The starting design is a 72-residue minibinder that lays its second helix against a flowering-plant (Magnoliopsida) target, the bifunctional inhibitor/plant lipid transfer protein/seed storage helical domain-containing protein.

Target sequence: MKHFKSLTMLVLALMLLERVRSLEEQQVPIPTCASTFFSALIQLIPCRAAVAPFSPIPPSEACCNSLKALGQPCLCVLVNGPPISGVDRNMALQLPEKCTANFEPCDTMN

Starting binder: SMILKILKIIIRKRIAPLDRRLDILYREKDEKGSPEVIAAINEANFPKTLLEALLYDVEQAEKAEEEAAANN

This is the structural model for those sequences.
């Protein structure tokens, strides 16, 4: 009569493991910036003229290529970090649009 | 770490003369802005930008050390 009780417990254990496994597999990593602040800033040196305070200069091709290689997470680290002399934050925020890069906005999350 | 504290001192010593020059230049821009004054501001800001970014990374490393020590 209860010779399948061991099989029933095994099936329940397997179903629970599958549900736990399914929850972990649906977790999507949040993109992060692997660069230091200095290294990310160095990579955007070609953009210096385009983000300087009071500068009318549009971003160069070298600037836009460096921006796309840097990526949105690292740009957002620079923009949401401390103010940096020689960089206008609002002009830096406009770089993806000016370069036709399809970056998500840099959200300031709580 | 003592090394990180020494690095901060060195970096700040290099920033100080740039700050003094920028203070003068920004007063000149407010009184009589000119392309020459704006160019001089940009020339002083470039090395300061690099030093500020490096100082920030050293400060973050120092914070991480203090938090690790506090958790032990």
């Amino acid at each position: 009569m209860k010779h399948f009780k061991s099989l029933t417990m095994l099936v329940l254990a397997l179903m629970l493991l599958e549900r736990v496994r399914s929850l972990e597999e649906q977790q999507v990593p949040i993109p992060t910036c692997a660069s230091t602040f200095f290294s990310a800033l160095i990579q955007l040196i070609p953009c210096r003229a385009a983000v300087a305070p009071f500068s009318p200069i549009p971003p160069s091709e070298a600037c836009c290529n460096s921006l796309k290689a840097l990526g949105q997470p690292c740009l957002c680290v620079l923009v949401n970090g401390p103010p940096i002399s020689g960089v206008d934050r609002n002009m830096a925020l406009q770089l993806p649009e000016k370069c036709t890069a399809n970056f998500e906005p840099c959200d300031t999350m709580n | 770490s003592m090394i990180l504290k020494i690095l901060k001192i060195i970096i700040r010593k290099r920033i100080a003369p740039l700050d003094r020059r920028l203070d003068i230049l920004y007063r000149e821009k407010d009184e009589k802005g000119s392309p020459e004054v704006i160019a001089a501001i940009n020339e002083a800001n470039f090395p300061k930008t690099l030093l500020e970014a490096l100082l920030y990374d050293v400060e973050q490393a120092e914070k991480a050390e203090e938090e690790a020590a506090a958790n032990n």

Along that helix, binder L50, A53, L54 and Y56 cover a hydrophobic patch around target F37 and F38, while binder D57 hydrogen-bonds to the backbone of both phenylalanines. Binder N45, K48, T49 and E52 meet the target loop around S85, and binder F46 rests on target I45 and R48. All structures and affinity changes here are computed by a model, not measured.

## Round 1: N45->Y

What happens when tyrosine replaces a binder asparagine facing the target loop?

Result: Predicted affinity decreases. N45 lies against target S85 and G86, whereas tyrosine keeps only the S85 contact. The large ring probably fits this stretch of loop less closely.

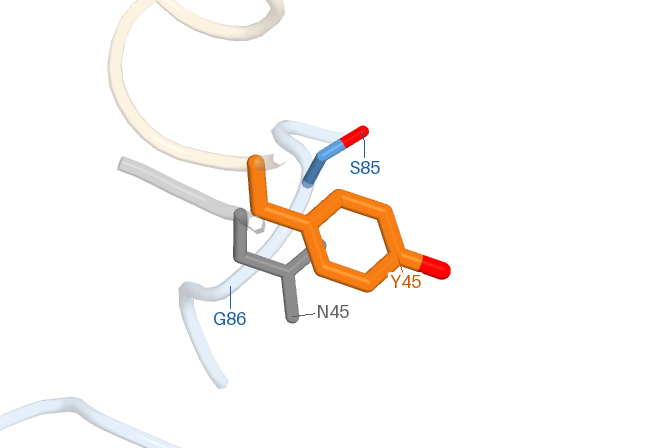
N45->Y beside target S85 and G86, with the old side chain gray, the new one orange and target residues blue. Throughout, dashed lines are the polar contacts of just the one model drawn; some don't hold up in repeat predictions, and the text doesn't count them.

## Round 2: E52->Q and A68->E

How does the binder fare with one negative charge removed from helix 2 and another added near its end?

Result: Predicted affinity increases, and the double mutant becomes the incumbent. E52 hydrogen-bonds to both the side chain and backbone of target S85. Q52 keeps the backbone bond and adds packing against target I84, while binder N45 gains a hydrogen bond to S85. Position 68 has no lasting target contact before or after, so Q52 is the likelier contributor, but the mutations are not tested separately.

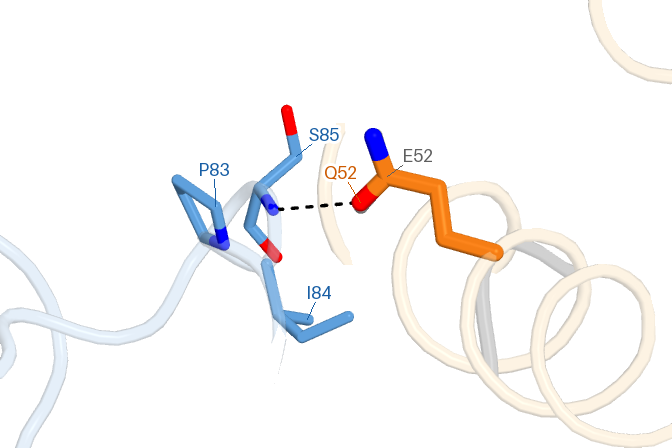
E52->Q with target P83, I84 and S85.

## Round 3: L50->I

Does it matter where this binder side chain branches?

Result: The mutation lowers predicted affinity. In the incumbent, L50 only grazes target F38, L41 and I42, while isoleucine settles against F38 and I42. The contacts do not explain the loss, though isoleucine's weaker preference for helices might.

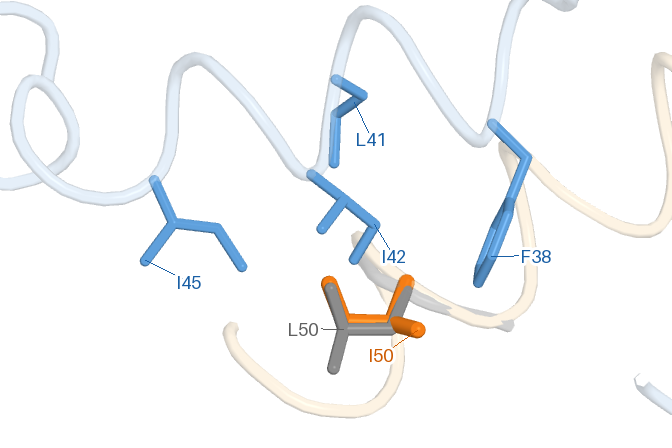
L50->I near target F38, L41, I42 and I45, with the old binder overlaid on the new pose.

## Round 4: E43->D

What if an acidic side chain on helix 2 is one carbon shorter?

Result: Predicted affinity goes down. E43 just brushes target R48, and aspartate makes no stable target contact. The longer glutamate may bring its charge closer to the arginine.

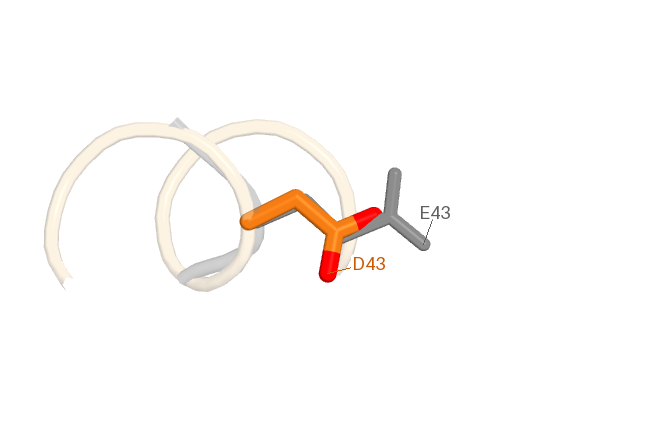
E43->D, with no target residue near enough to draw.

## Round 5: D57->N

What follows from exchanging this binder aspartate for its neutral amide?

Result: Predicted affinity decreases sharply. D57 sits against target T36 and F37 and hydrogen-bonds to the backbone of F37 and F38. The variant cannot be placed reliably, so its contacts are unknown. A carboxylate suits the exposed NH groups at the start of a helix, and asparagine plausibly serves them less well.

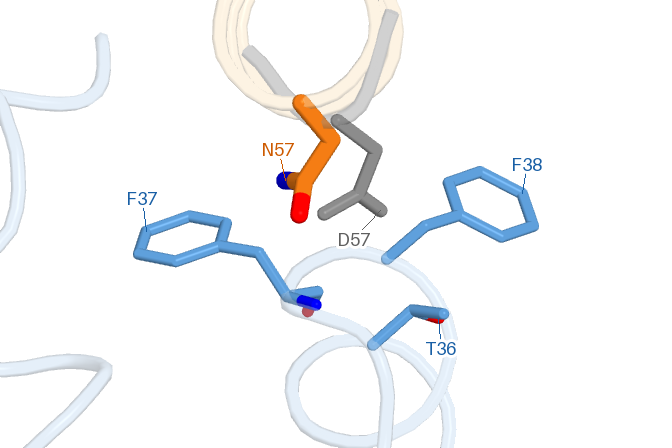
D57->N overlaid on the earlier pose, beside target T36, F37 and F38.

## Round 6: L50->V

How does a smaller hydrophobic residue do at binder position 50?

Result: Valine decreases predicted affinity. It rests on target F38 and I42, which leucine touches only lightly. As with isoleucine, the cost may lie in the binder's own helix.

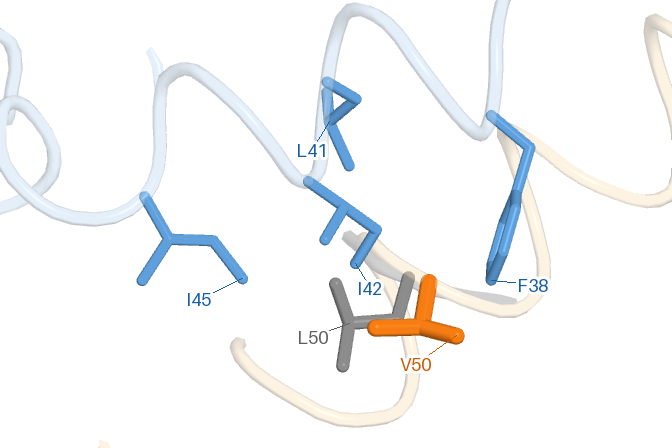
L50->V with target F38, L41, I42 and I45.

## Round 7: I38->V and L50->H

What comes of trimming binder I38 while placing a polar ring at position 50?

Result: Together they reduce predicted affinity. Binder position 38 makes no consistent target contact in either form. H50 lies against target F38 and I42, where leucine's contact is slight, but binder F46 loses its packing on target I45. That loss may matter, although neither mutation can be blamed alone.

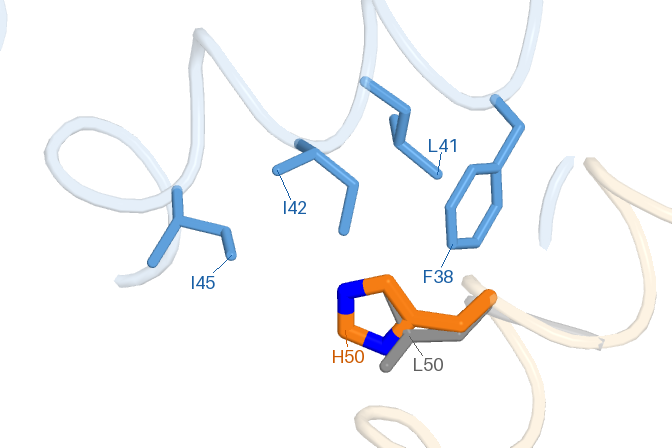
L50->H with target F38, L41, I42 and I45.

## Round 8: D57->M

What does a flexible, nonpolar side chain do at binder position 57?

Result: There is a large decrease in predicted affinity, and no dependable bound structure emerges. Methionine cannot reproduce aspartate's hydrogen bonds to the backbone of target F37 and F38, and hydrophobicity apparently does not compensate.

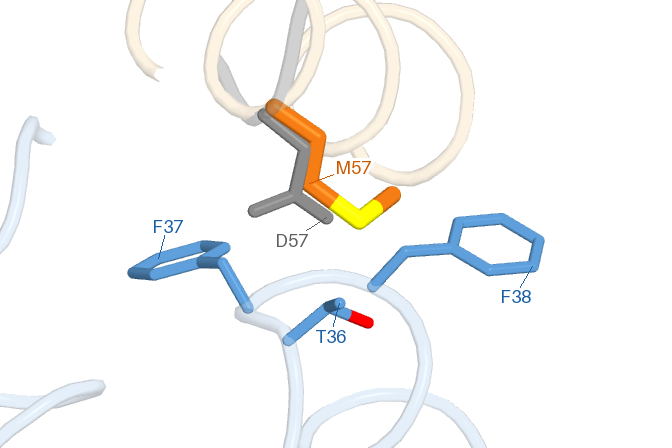
D57->M superimposed on the earlier pose, near target T36, F37 and F38.

## Round 9: A53->E

How does the interface respond when a binder alanine becomes glutamate?

Result: Predicted affinity falls steeply. A53 nestles among target F37, F38 and L41, while the variant's placement is uncertain. Glutamate would probably crowd this spot and bury a charge among nonpolar groups.

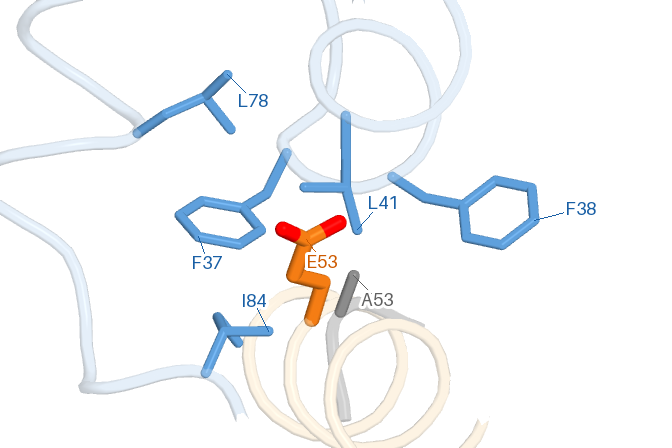
A53->E overlaid on the earlier pose, among target F37, F38, L41, L78 and I84.

## Round 10: D57->T

What if binder position 57 offers a hydroxyl group?

Result: Threonine greatly decreases predicted affinity. The model finds no reliable arrangement for the complex. A short, neutral side chain presumably cannot engage the backbone of target F37 and F38 as aspartate does.

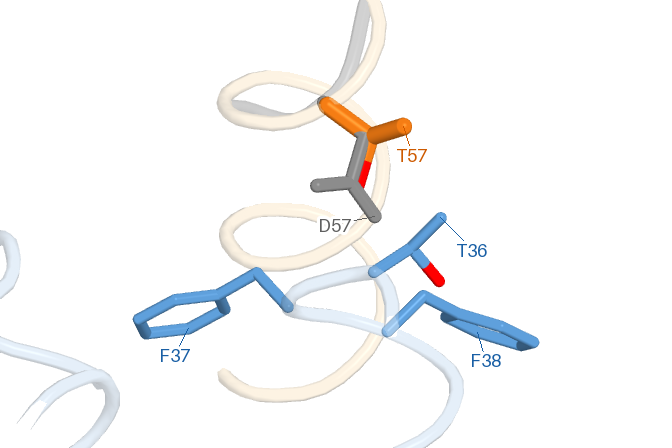
D57->T placed on the earlier pose, with target T36, F37 and F38.

## Round 11: D57->E

And what if position 57 keeps its charge on a longer side chain?

Result: Predicted affinity again decreases by a wide margin. Glutamate retains the hydrogen bonds to the backbone of target F37 and F38, but its packing shifts from T36 and F37 to F37 and F38. Charge alone is evidently insufficient, and aspartate's exact reach seems to matter too.

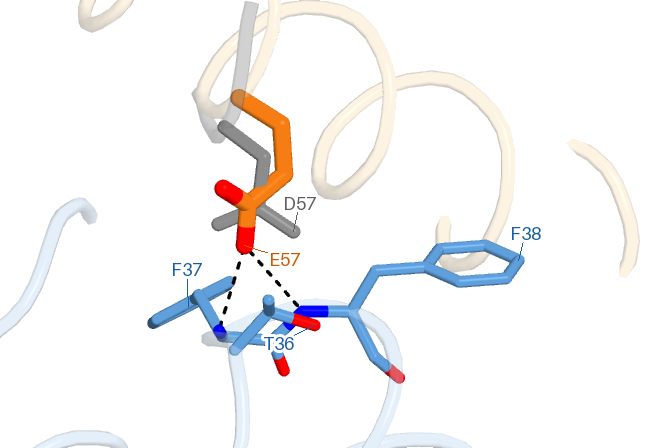
D57->E beside target T36, F37 and F38.

## Round 12: L54->Y

Does an aromatic ring at binder position 54 make a difference?

Result: Predicted affinity is essentially unchanged, and the incumbent keeps leucine. Both residues lean on target F38, suggesting that either supplies enough nonpolar surface.

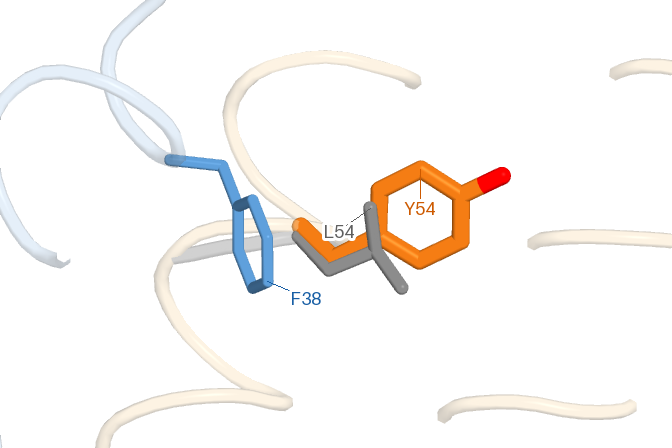
L54->Y next to target F38.

## Round 13: Q52->W

What is the effect of tryptophan at this loop-facing binder position?

Result: A large drop in predicted affinity follows. Q52 lies against target I84 and hydrogen-bonds to the S85 backbone, whereas the variant has no trustworthy pose. The indole may be too bulky to fit beside the loop.

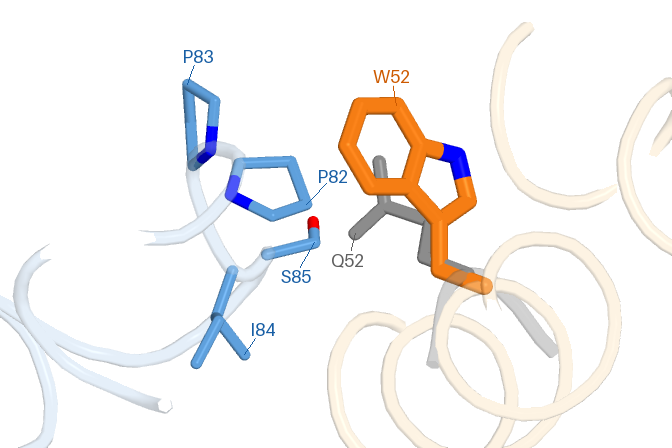
Q52->W with target P82, P83, I84 and S85.

## Round 14: K29->H

What happens when histidine replaces a lysine on the binder's first helix?

Result: Predicted affinity increases, and H29 joins the incumbent. K29 has no persistent target contact, but histidine meets target F54, as binder Y26 now does too. The two rings appear to extend the interface onto this loop phenylalanine.

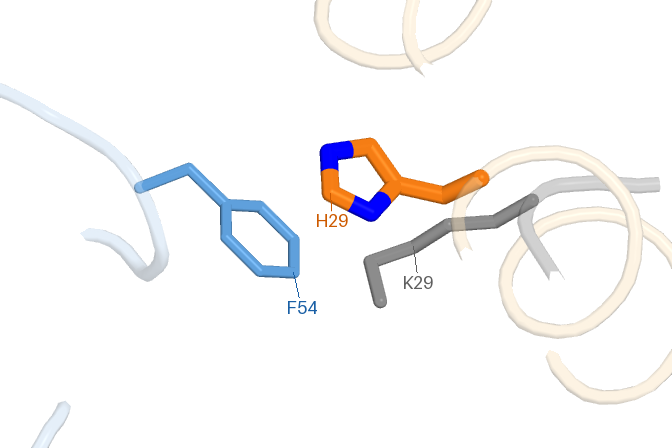
K29->H beside target F54.

## Round 15: L50->V

How does valine at binder position 50 fare with H29 in place?

Result: Predicted affinity decreases against this incumbent too. Leucine and valine both contact target F38, so the contacts offer no explanation. Leucine favors helices more than valine, isoleucine or histidine does, a possible reason that fits every variant here.

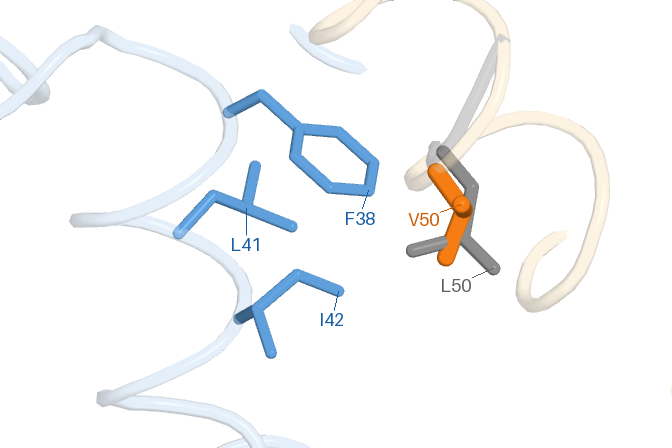
L50->V with target F38, L41 and I42.

## Round 16: T49->D

What does a negative charge do in place of this helix 2 threonine?

Result: The mutation increases predicted affinity and is kept. T49 touches target L41 and I84 and hydrogen-bonds to the S85 backbone. Aspartate gives up only L41, adding a salt bridge to target R48 and a hydrogen bond to the backbone of target G86.

Nearby bonds rearrange. Binder N45 switches from the side chain of target S85 to its backbone, and binder K48 gains a bond to that serine. Binder Q52 loses its bond to S85, and binder N42 its backbone bond to target R48. Linking the arginine and the loop through one carboxylate seems to outweigh those losses.

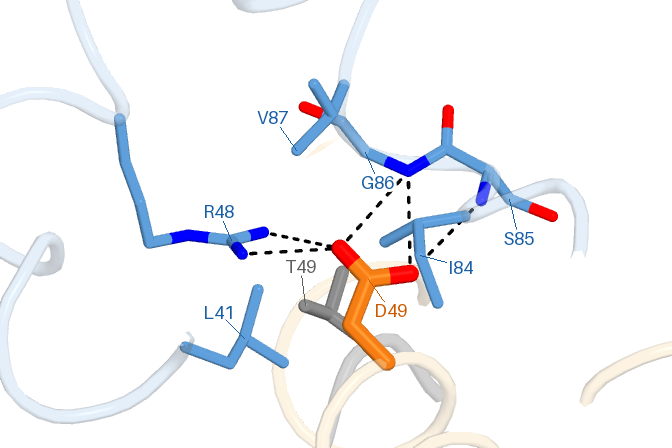
T49->D among target L41, R48, I84, S85, G86 and V87.

## What the target wants

The best design carries K29->H, T49->D, E52->Q and A68->E. Its predicted affinity is far above the starting design's, and its interface is modelled with confidence.

Final binder: SMILKILKIIIRKRIAPLDRRLDILYREHDEKGSPEVIAAINEANFPKDLLQALLYDVEQAEKAEEEEAANN

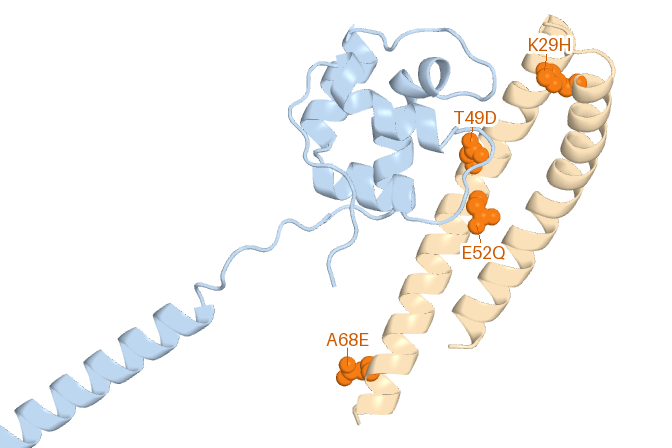
The final complex, with the target pale blue, the binder pale orange and side chains that differ from the start as orange spheres.

The predictions favor a helix with two aspartates: binder D57 for the backbone of target F37 and F38, and binder D49 for target R48, S85 and G86. Between them, they favor a small alanine at binder position 53, leucine at 50 and glutamine at 52, although glutamine's gain comes paired with E68. Binder position 54 accepts leucine or tyrosine. Further out, they prefer asparagine at 45, glutamate at 43 and histidine at 29, which joins binder Y26 and I38 against target F54. Binder F46 and Y56 supply aromatic packing and K48 a hydrogen bond, but these are never varied.

The predictions weigh most heavily against changing the charge or length of D57, putting a larger, charged residue at 53, or placing a bulky ring at 52. They also disfavor tyrosine at 45, a shorter acid at 43 and beta-branched residues at 50.